# Shaping a minibinder for a cyanobacterial sulfotransferase

The target, a sulfotransferase sequence from Cyanobacterium aponinum: MILGIGLSKTGTKSLKEALQILGYKSLHLPSKQQLFSGNYEAFTDIPAYVYLTQLLTFYSKTRLICTTRNVDTWIESCREHFKPTNNAYFIELRNSVYGQSVFDEIVWRSAYKSHSLRLKVIAHYCNILFLPLESPNKWDLLCDFLNKSKPNVDYPKL

The starting design, a 72-residue minibinder: QEEETEEEEEELERRFKKAFIRVIYELMVYPKRSGNVSAEEFFERALERLKEILEEFEKEKKEIKEKSKKKK

The two are predicted to dock like this:
Amino acid sequence: MILGIGLSKTGTKSLKEALQILGYKSLHLPSKQQLFSGNYEAFTDIPAYVYLTQLLTFYSKTRLICTTRNVDTWIESCREHFKPTNNAYFIELRNSVYGQSVFDEIVWRSAYKSHSLRLKVIAHYCNILFLPLESPNKWDLLCDFLNKSKPNVDYPKL
Amino acid sequence: QEEETEEEEEELERRFKKAFIRVIYELMVYPKRSGNVSAEEFFERALERLKEILEEFEKEKKEIKEKSKKKK
């Protein structure tokens, strides 16, 4: 199982598409039911991060990929993205990651730091690929980590 | 005897995977708390606990292998 445990707005949809190009049955923003269905080979975005402990218990072998982004550009992307929502699942996910469903820069910056600190601790046990959105070499990094041949297409820009 | 050693190592690995997942769970459910410790101090303490768990795992793994050699 491949788990993209980067925060939203760090290139998680592009990672899903990249994994699909590499031949993995991949899903971006999975439901809880989809996470535990056994029908997929990869998940990306915050559901994979929020349910990480349950996923590590459920799947016997996992590979972790953490997409990253410069915090200042990430905040501006989040400001545009995280509008108020009535979707119960998105509210639950935002509460789990940020502590509230309404965007606030101070709250989101705190969650960004906490996520980074958690991943540094987890990396002492789990092999994690850190994959910067800004990297010019994303195919090389991803393919070396997964032992795949580099495809003859540009890395997805979404 | 070798099968018993492999079984003991597999059981040991399952135990330490559970212990590691508990540390990850604690990291996930105790983001910032008002009052007692900084986030940085909290994560440093979690890292120290993880190192202790890994050291105990390696010690027990070595003991299992040494017992197997002495019984040969």
């Amino acid at each position: 199982m491949i788990l993209g445990i980067g925060l939203s707005k760090t290139g998680t949809k592009s990672l899903k598409e990249a994994l699909q190009i590499l031949g993995y049955k991949s899903l971006h923003l999975p439901s809880k039911q989809q996470l535990f269905s056994g029908n997929y080979e990869a998940f990306t975005d915050i559901p994979a991060y929020v349910y990480l402990t349950q996923l590590l218990t459920f799947y016997s072998k996992t590979r972790l990929i953490c997409t990253t982004r410069n915090v200042d550009t990430w905040i501006e992307s989040c400001r545009e993205h995280f509008k108020p929502t009535n979707n119960a699942y998105f509210i639950e996910l935002r509460n789990s990651v940020y502590g509230q469903s309404v965007f606030d820069e101070i709250v989101w910056r705190s969650a960004y730091k906490s996520h980074s600190l958690r991943l540094k601790v987890i990396a002492h046990y789990c092999n994690i690929l850190f994959l910067p959105l800004e990297s010019p070499n994303k195919w090389d990094l991803l393919c070396d980590f997964l032992n795949k041949s580099k495809p003859n297409v540009d890395y997805p820009k979404l | 005897q070798e099968e018993e050693t492999e079984e003991e190592e597999e059981e040991l690995e399952r135990r330490f995977k559970k212990a590691f997942i508990r540390v990850i769970y604690e990291l996930m459910v105790y983001p910032k708390r008002s009052g007692n410790v900084s986030a940085e101090e909290f994560f440093e303490r979690a890292l120290e606990r993880l190192k202790e768990i890994l050291e105990e795992f390696e010690k027990e793994k070595k003991e299992i292998k040494e017992k197997s050699k002495k019984k040969k």

The site is mostly helical, spanning target residues Tyr49 to Ser60 and Val107 to Tyr125. The binder faces it with two helices joined by a loop. All structures and outcomes here are model predictions, which real binding may not follow.

Each variant is made from the working design, the best so far, and compared with it. Mutated residues belong to the binder, and the partners they touch belong to the target.

## Helix 1 and the turn into helix 2

What do p.Tyr25Ile, p.Pro31Gln and p.Leu47Thr do together? Tyr25 rests on Thr53 and Leu47 on His124, while Pro31 has no steady partner.

Result: The variant is predicted to bind worse and has no reliable pose, so contacts cannot identify the cause. The starting design stays.

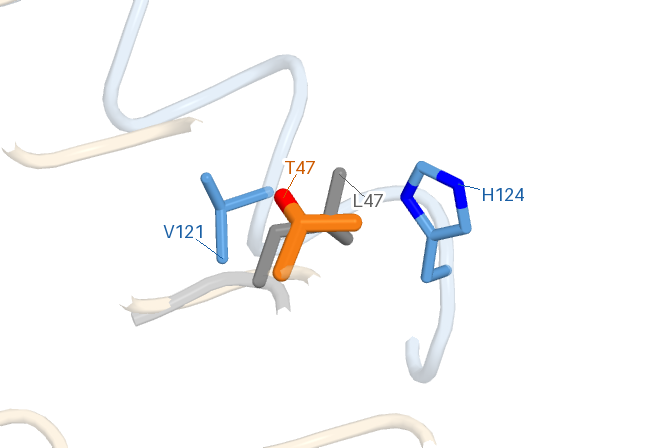
p.Leu47Thr near target Val121 and His124, overlaid on the earlier pose, with the old side chain gray, the new one orange and target residues blue. Only one of the repeated predictions is pictured each time, with dashes for its possible hydrogen bonds; some don't hold up in repeat predictions, and the text doesn't count them.

What follows from p.Leu27Val? In helix 1, Leu27 touches Val121, and its backbone hydrogen-bonds to Arg118.

Result: Predicted binding improves, and the mutation is kept. Val27 preserves both interactions and also packs against Arg118, suggesting that a shorter side chain nests better here.

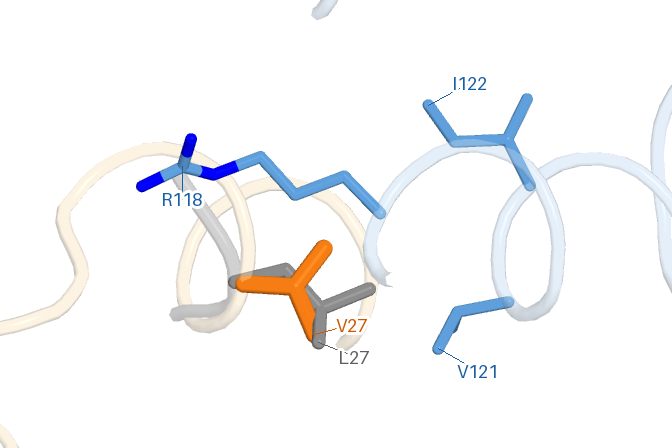
p.Leu27Val with target Arg118, Val121 and Ile122.

How do p.Arg33Asn and p.Ala39Leu fare? Loop residue Arg33 has no steady contact, and Ala39 in helix 2 only grazes Leu117.

Result: The pair is predicted to bind better and joins the working design. Leu39 reaches Lys113 and Leu117, binder Met28 gains Arg118, and Asn33 stays unengaged. Leucine's added nonpolar surface may explain the gain, though it is not tested alone.

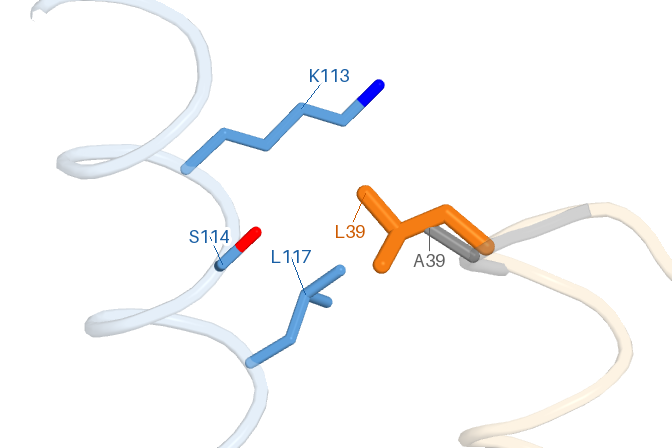
p.Ala39Leu with target Lys113, Ser114 and Leu117.

What about p.Phe20Val, p.Met28Glu and p.Leu39Val? Phe20 lies against Tyr125, Met28 against Tyr49 and Arg118, and Leu39 against Lys113 and Leu117.

Result: Predicted binding is far worse, with no dependable pose, and the variant is dropped. Shrinking two nonpolar side chains while charging a third could undermine packing in several places.

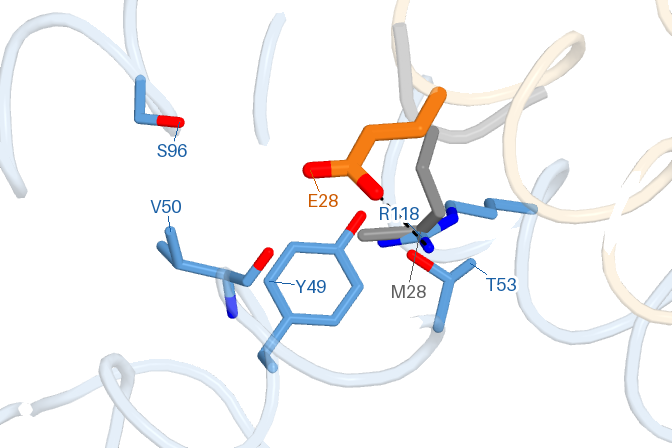
p.Met28Glu with target Tyr49, Thr53 and Arg118.

## Around target Val121 and Ile122

How does the design respond to p.Phe16Tyr, p.Phe43Val and p.Leu50Met? Phe16 in helix 1 lacks a steady partner. In helix 2, Phe43 touches Leu117 and Arg118, and Leu50 touches Val121 and His124.

Result: This variant is predicted to bind better, so all three carry forward. Val43 packs on Leu117 and Val121, Met50 keeps leucine's partners, and Tyr16 remains unengaged. Binder Leu39 trades Lys113 for Ser114, and binder Glu40 meets Leu117. Removing the ring at 43 may let helix 2 settle more snugly.

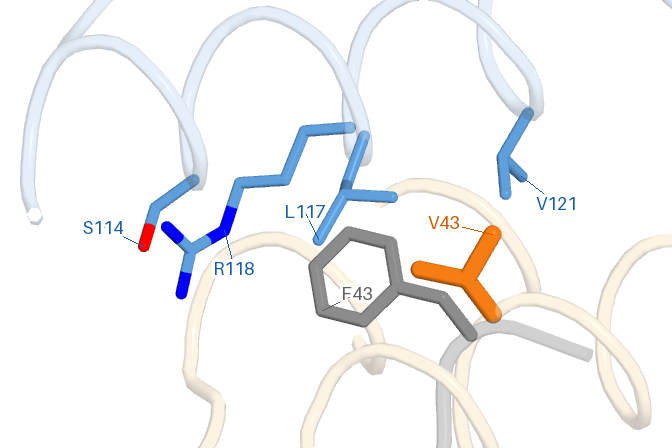
p.Phe43Val with target Leu117, Arg118 and Val121.

What happens with p.Val43Phe and p.Ala46Phe? Both existing residues contact Val121, and Val43 also meets Leu117.

Result: The variant is predicted to bind far worse, cannot be placed confidently, and is discarded. Earlier designs accommodate Phe43, so crowding from Phe46, or from both rings together, is plausible.

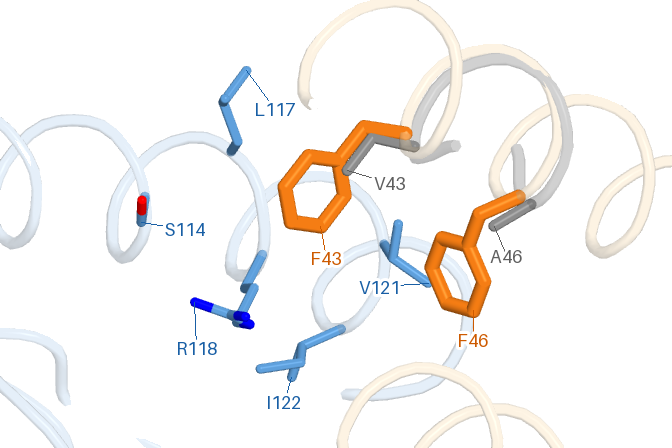
p.Val43Phe and p.Ala46Phe overlaid on the earlier pose, near target Leu117, Arg118 and Val121.

What do p.Lys17Tyr and p.Met28Tyr bring to helix 1? Lys17 hydrogen-bonds to the Leu56 backbone and touches Tyr125, while Met28 contacts Tyr49 and Arg118.

Result: Predicted binding falls sharply, and neither is kept. Tyr17 retains lysine's interactions and packs on Leu56. Tyr28 adds Leu52, Ile122 and a hydrogen bond to the Tyr49 backbone. However, binder Ile21 loses Thr53, Ile24 loses Tyr125, and Tyr30 loses its backbone hydrogen bond to Arg118. The rings may gain their contacts by displacing their neighbors.

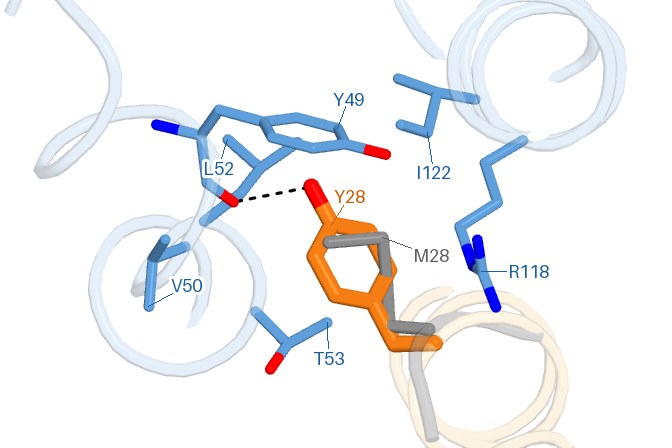
p.Met28Tyr with target Tyr49, Leu52, Arg118 and Ile122.

How do p.Ile24Met and p.Val43Thr compare? Ile24 spans Thr53, Ile122 and Tyr125, and Val43 bridges Leu117 and Val121.

Result: The pair is predicted to bind worse and is set aside. Met24 loses Thr53, and Thr43 loses Val121. Methionine lacks isoleucine's branched shape, and threonine brings a hydroxyl to a nonpolar patch, so either could be responsible.

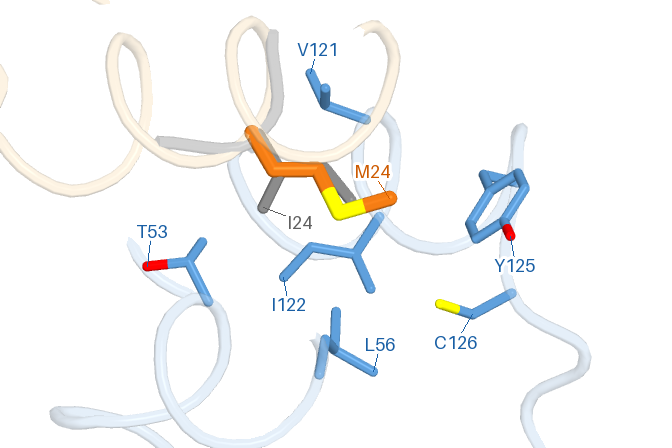
p.Ile24Met with target Thr53, Ile122 and Tyr125.

## Target His124 and Tyr125, and the edges of the site

What comes of p.Glu41Lys and p.Leu47Ser in helix 2? Glu41 has no steady contact, while Leu47 now touches Lys120, Val121 and His124.

Result: Better binding is predicted, and both enter the working design. Lys41 is unengaged and Ser47 keeps only His124, but binder Met50 gains Tyr125 and Lys51 gains His124. A smaller residue may let the helix approach more closely, although the charge reversal could contribute. The earlier Thr47 came with other mutations and does not settle this.

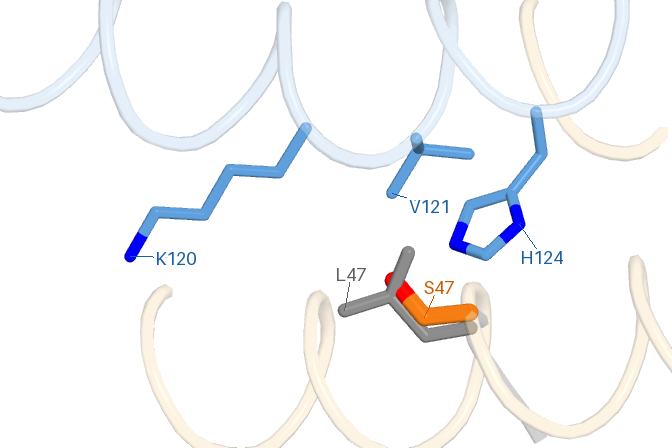
p.Leu47Ser with target Lys120, Val121 and His124.

What does p.Phe20Met do? The Phe20 ring rests against Tyr125.

Result: Predicted binding is about the same, so Phe20 stays. Met20 keeps the contact, suggesting that a ring is optional. Binder Tyr16 gains Tyr125 as Met50 loses it, and Ser47 hydrogen-bonds to His124.

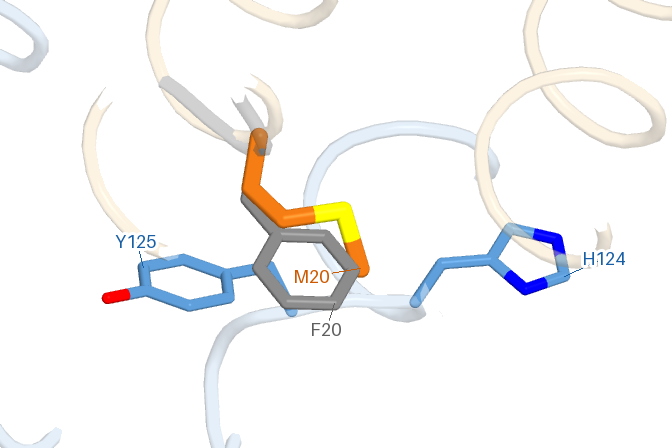
p.Phe20Met with target His124 and Tyr125.

What is the effect of p.Lys32Val? From the loop, Lys32 hydrogen-bonds to Ser110.

Result: Predicted binding hardly moves, and Lys32 stays. Val32 only brushes Ser110, Ser114 and Arg118, so the lost bond seems to contribute little.

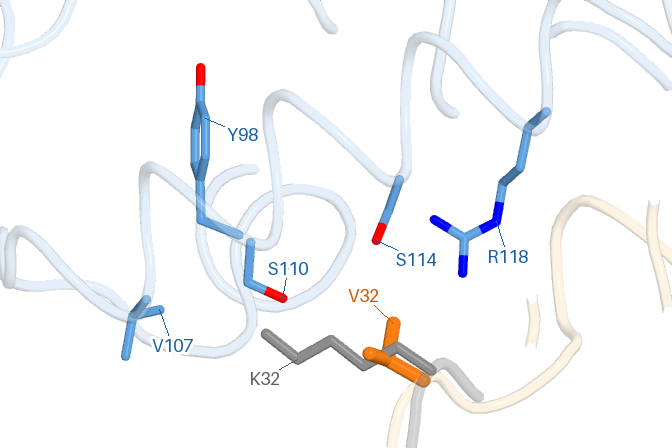
p.Lys32Val with target Ser110, Ser114 and Arg118.

And p.Lys17Leu? Lys17 now hydrogen-bonds to the backbones of Leu56 and Tyr59.

Result: The variant is predicted to bind worse and is dropped. Leu17 packs on Tyr125 and binder Ile21 gains Thr57, but leucine's side chain cannot donate hydrogen bonds. The new packing apparently fails to replace them.

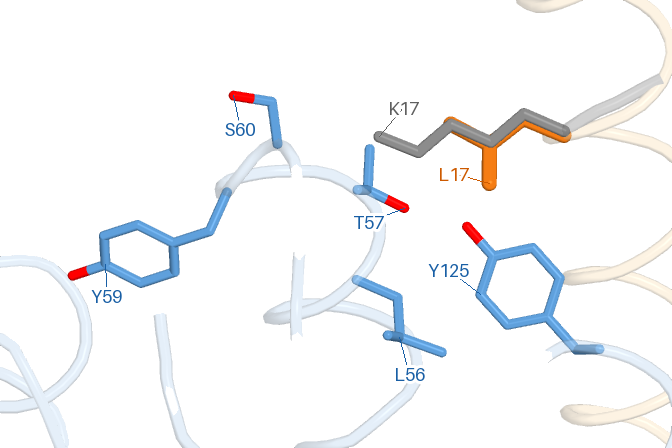
p.Lys17Leu with target Leu56, Tyr59 and Tyr125.

## The binder's loop and helix 2

What changes with p.Gly35Ser, p.Asn36Ile and p.Phe42Lys? None of these positions, two in the loop and one in helix 2, steadily touches the target.

Result: Predicted binding stays level, and none is adopted. Of the three, only Ile36 finds a partner, Lys113. Binder Met28 regains Arg118, while Lys32 touches Val97 and hydrogen-bonds to the Ser96 backbone. These extra contacts bring no evident net benefit.

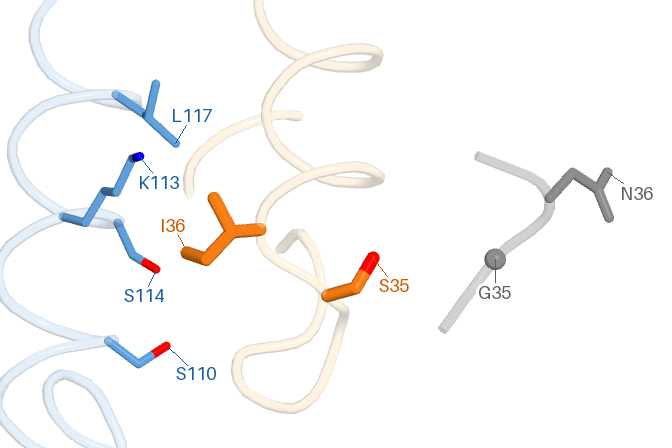
p.Asn36Ile and p.Gly35Ser near target Ser110 and Lys113, with the old binder overlaid on the new pose.

How do p.Lys32Val, p.Asn36Ile and p.Ala46Leu combine? Lys32 bonds to Ser110, Asn36 is unengaged, and Ala46 sits against Val121.

Result: Far worse binding is predicted, without a trustworthy pose, and the working design stands. The loop mutations are tolerated in separate variants, so suspicion falls on Leu46. Like Phe46, it may be too bulky, though neither is tested alone.

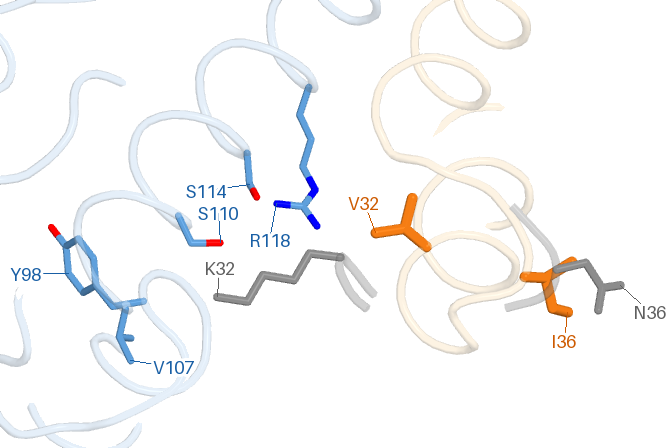
p.Lys32Val and p.Asn36Ile overlaid on the earlier pose, near target Ser110, Ser114 and Arg118.

What does p.Lys51Arg do? Lys51 lies against His124.

Result: The prediction is essentially unchanged, and Lys51 remains. Arginine keeps the contact, as might be expected of another long, positive side chain.

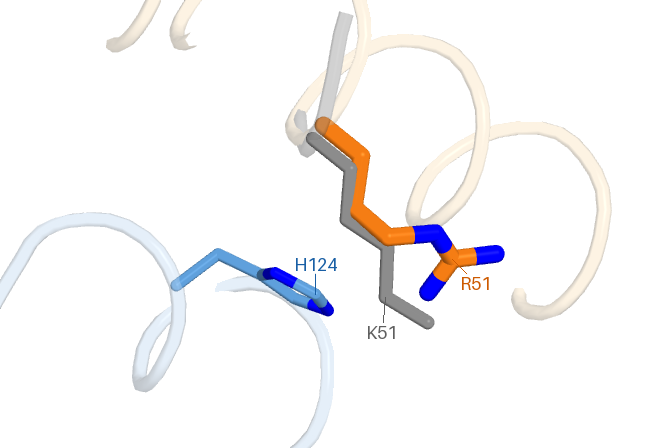
p.Lys51Arg with target His124.

How do p.Lys32Val and p.Lys67Ala fare? Lys32 bonds to Ser110, while Lys67, far along helix 2, has no steady partner.

Result: The variant is predicted to bind about as well and is not adopted. Val32 again skims Ser110, Ser114 and Arg118, and Ala67 stays unengaged.

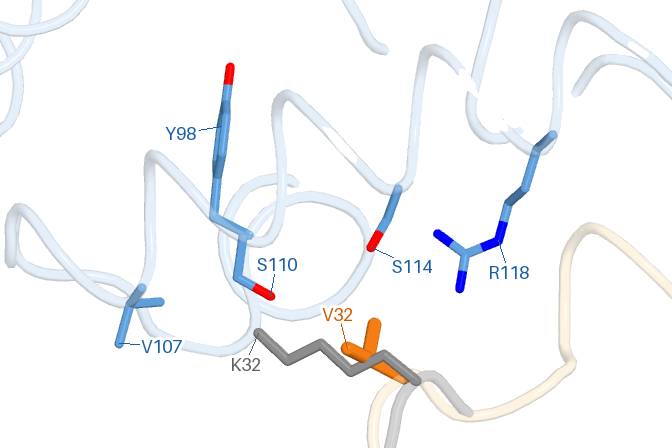
p.Lys32Val with target Ser110, Ser114 and Arg118.

## The whole interface

The best design overall: QEEETEEEEEELERRYKKAFIRVIYEVMVYPKNSGNVSLEKFVERASERMKEILEEFEKEKKEIKEKSKKKK

It carries p.Phe16Tyr, p.Leu27Val, p.Arg33Asn, p.Ala39Leu, p.Glu41Lys, p.Phe43Val, p.Leu47Ser and p.Leu50Met. It is predicted to bind far better than the starting design, with a confidently modelled interface.

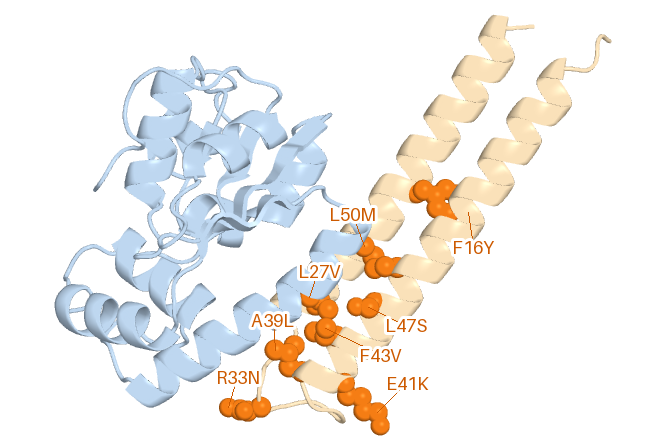
The final complex, with the target pale blue, the binder pale orange and side chains that differ from the start as orange spheres.

On helix 1, the predictions favor a hydrogen-bond donor, Lys17, facing the backbones of target Leu56 and Tyr59. Phenylalanine or methionine at 20 suits target Tyr125, while Ile21, Ile24, Tyr25 and Met28 cover target Tyr49, Thr53, Leu56 and Ile122. Compact Val27 fits against target Arg118 and Val121, and the backbones of Val27 and Tyr30 hydrogen-bond to that arginine.

On helix 2, they favor nonpolar Leu39, Val43, Ala46 and Met50 along the target's surface from Ser114 to Tyr125, with small Ser47 and a long, positive residue at 51 beside target His124. Most of these preferences come from grouped mutations and are less certain. Binder positions 32 and 67 appear tolerant.

The predictions argue against leucine at 17 and, more tentatively, against bulk at 46, threonine at 43, methionine at 24, and glutamate or tyrosine at 28. Overall, they favor side chains that let both helices sit snugly over ones that simply add contacts.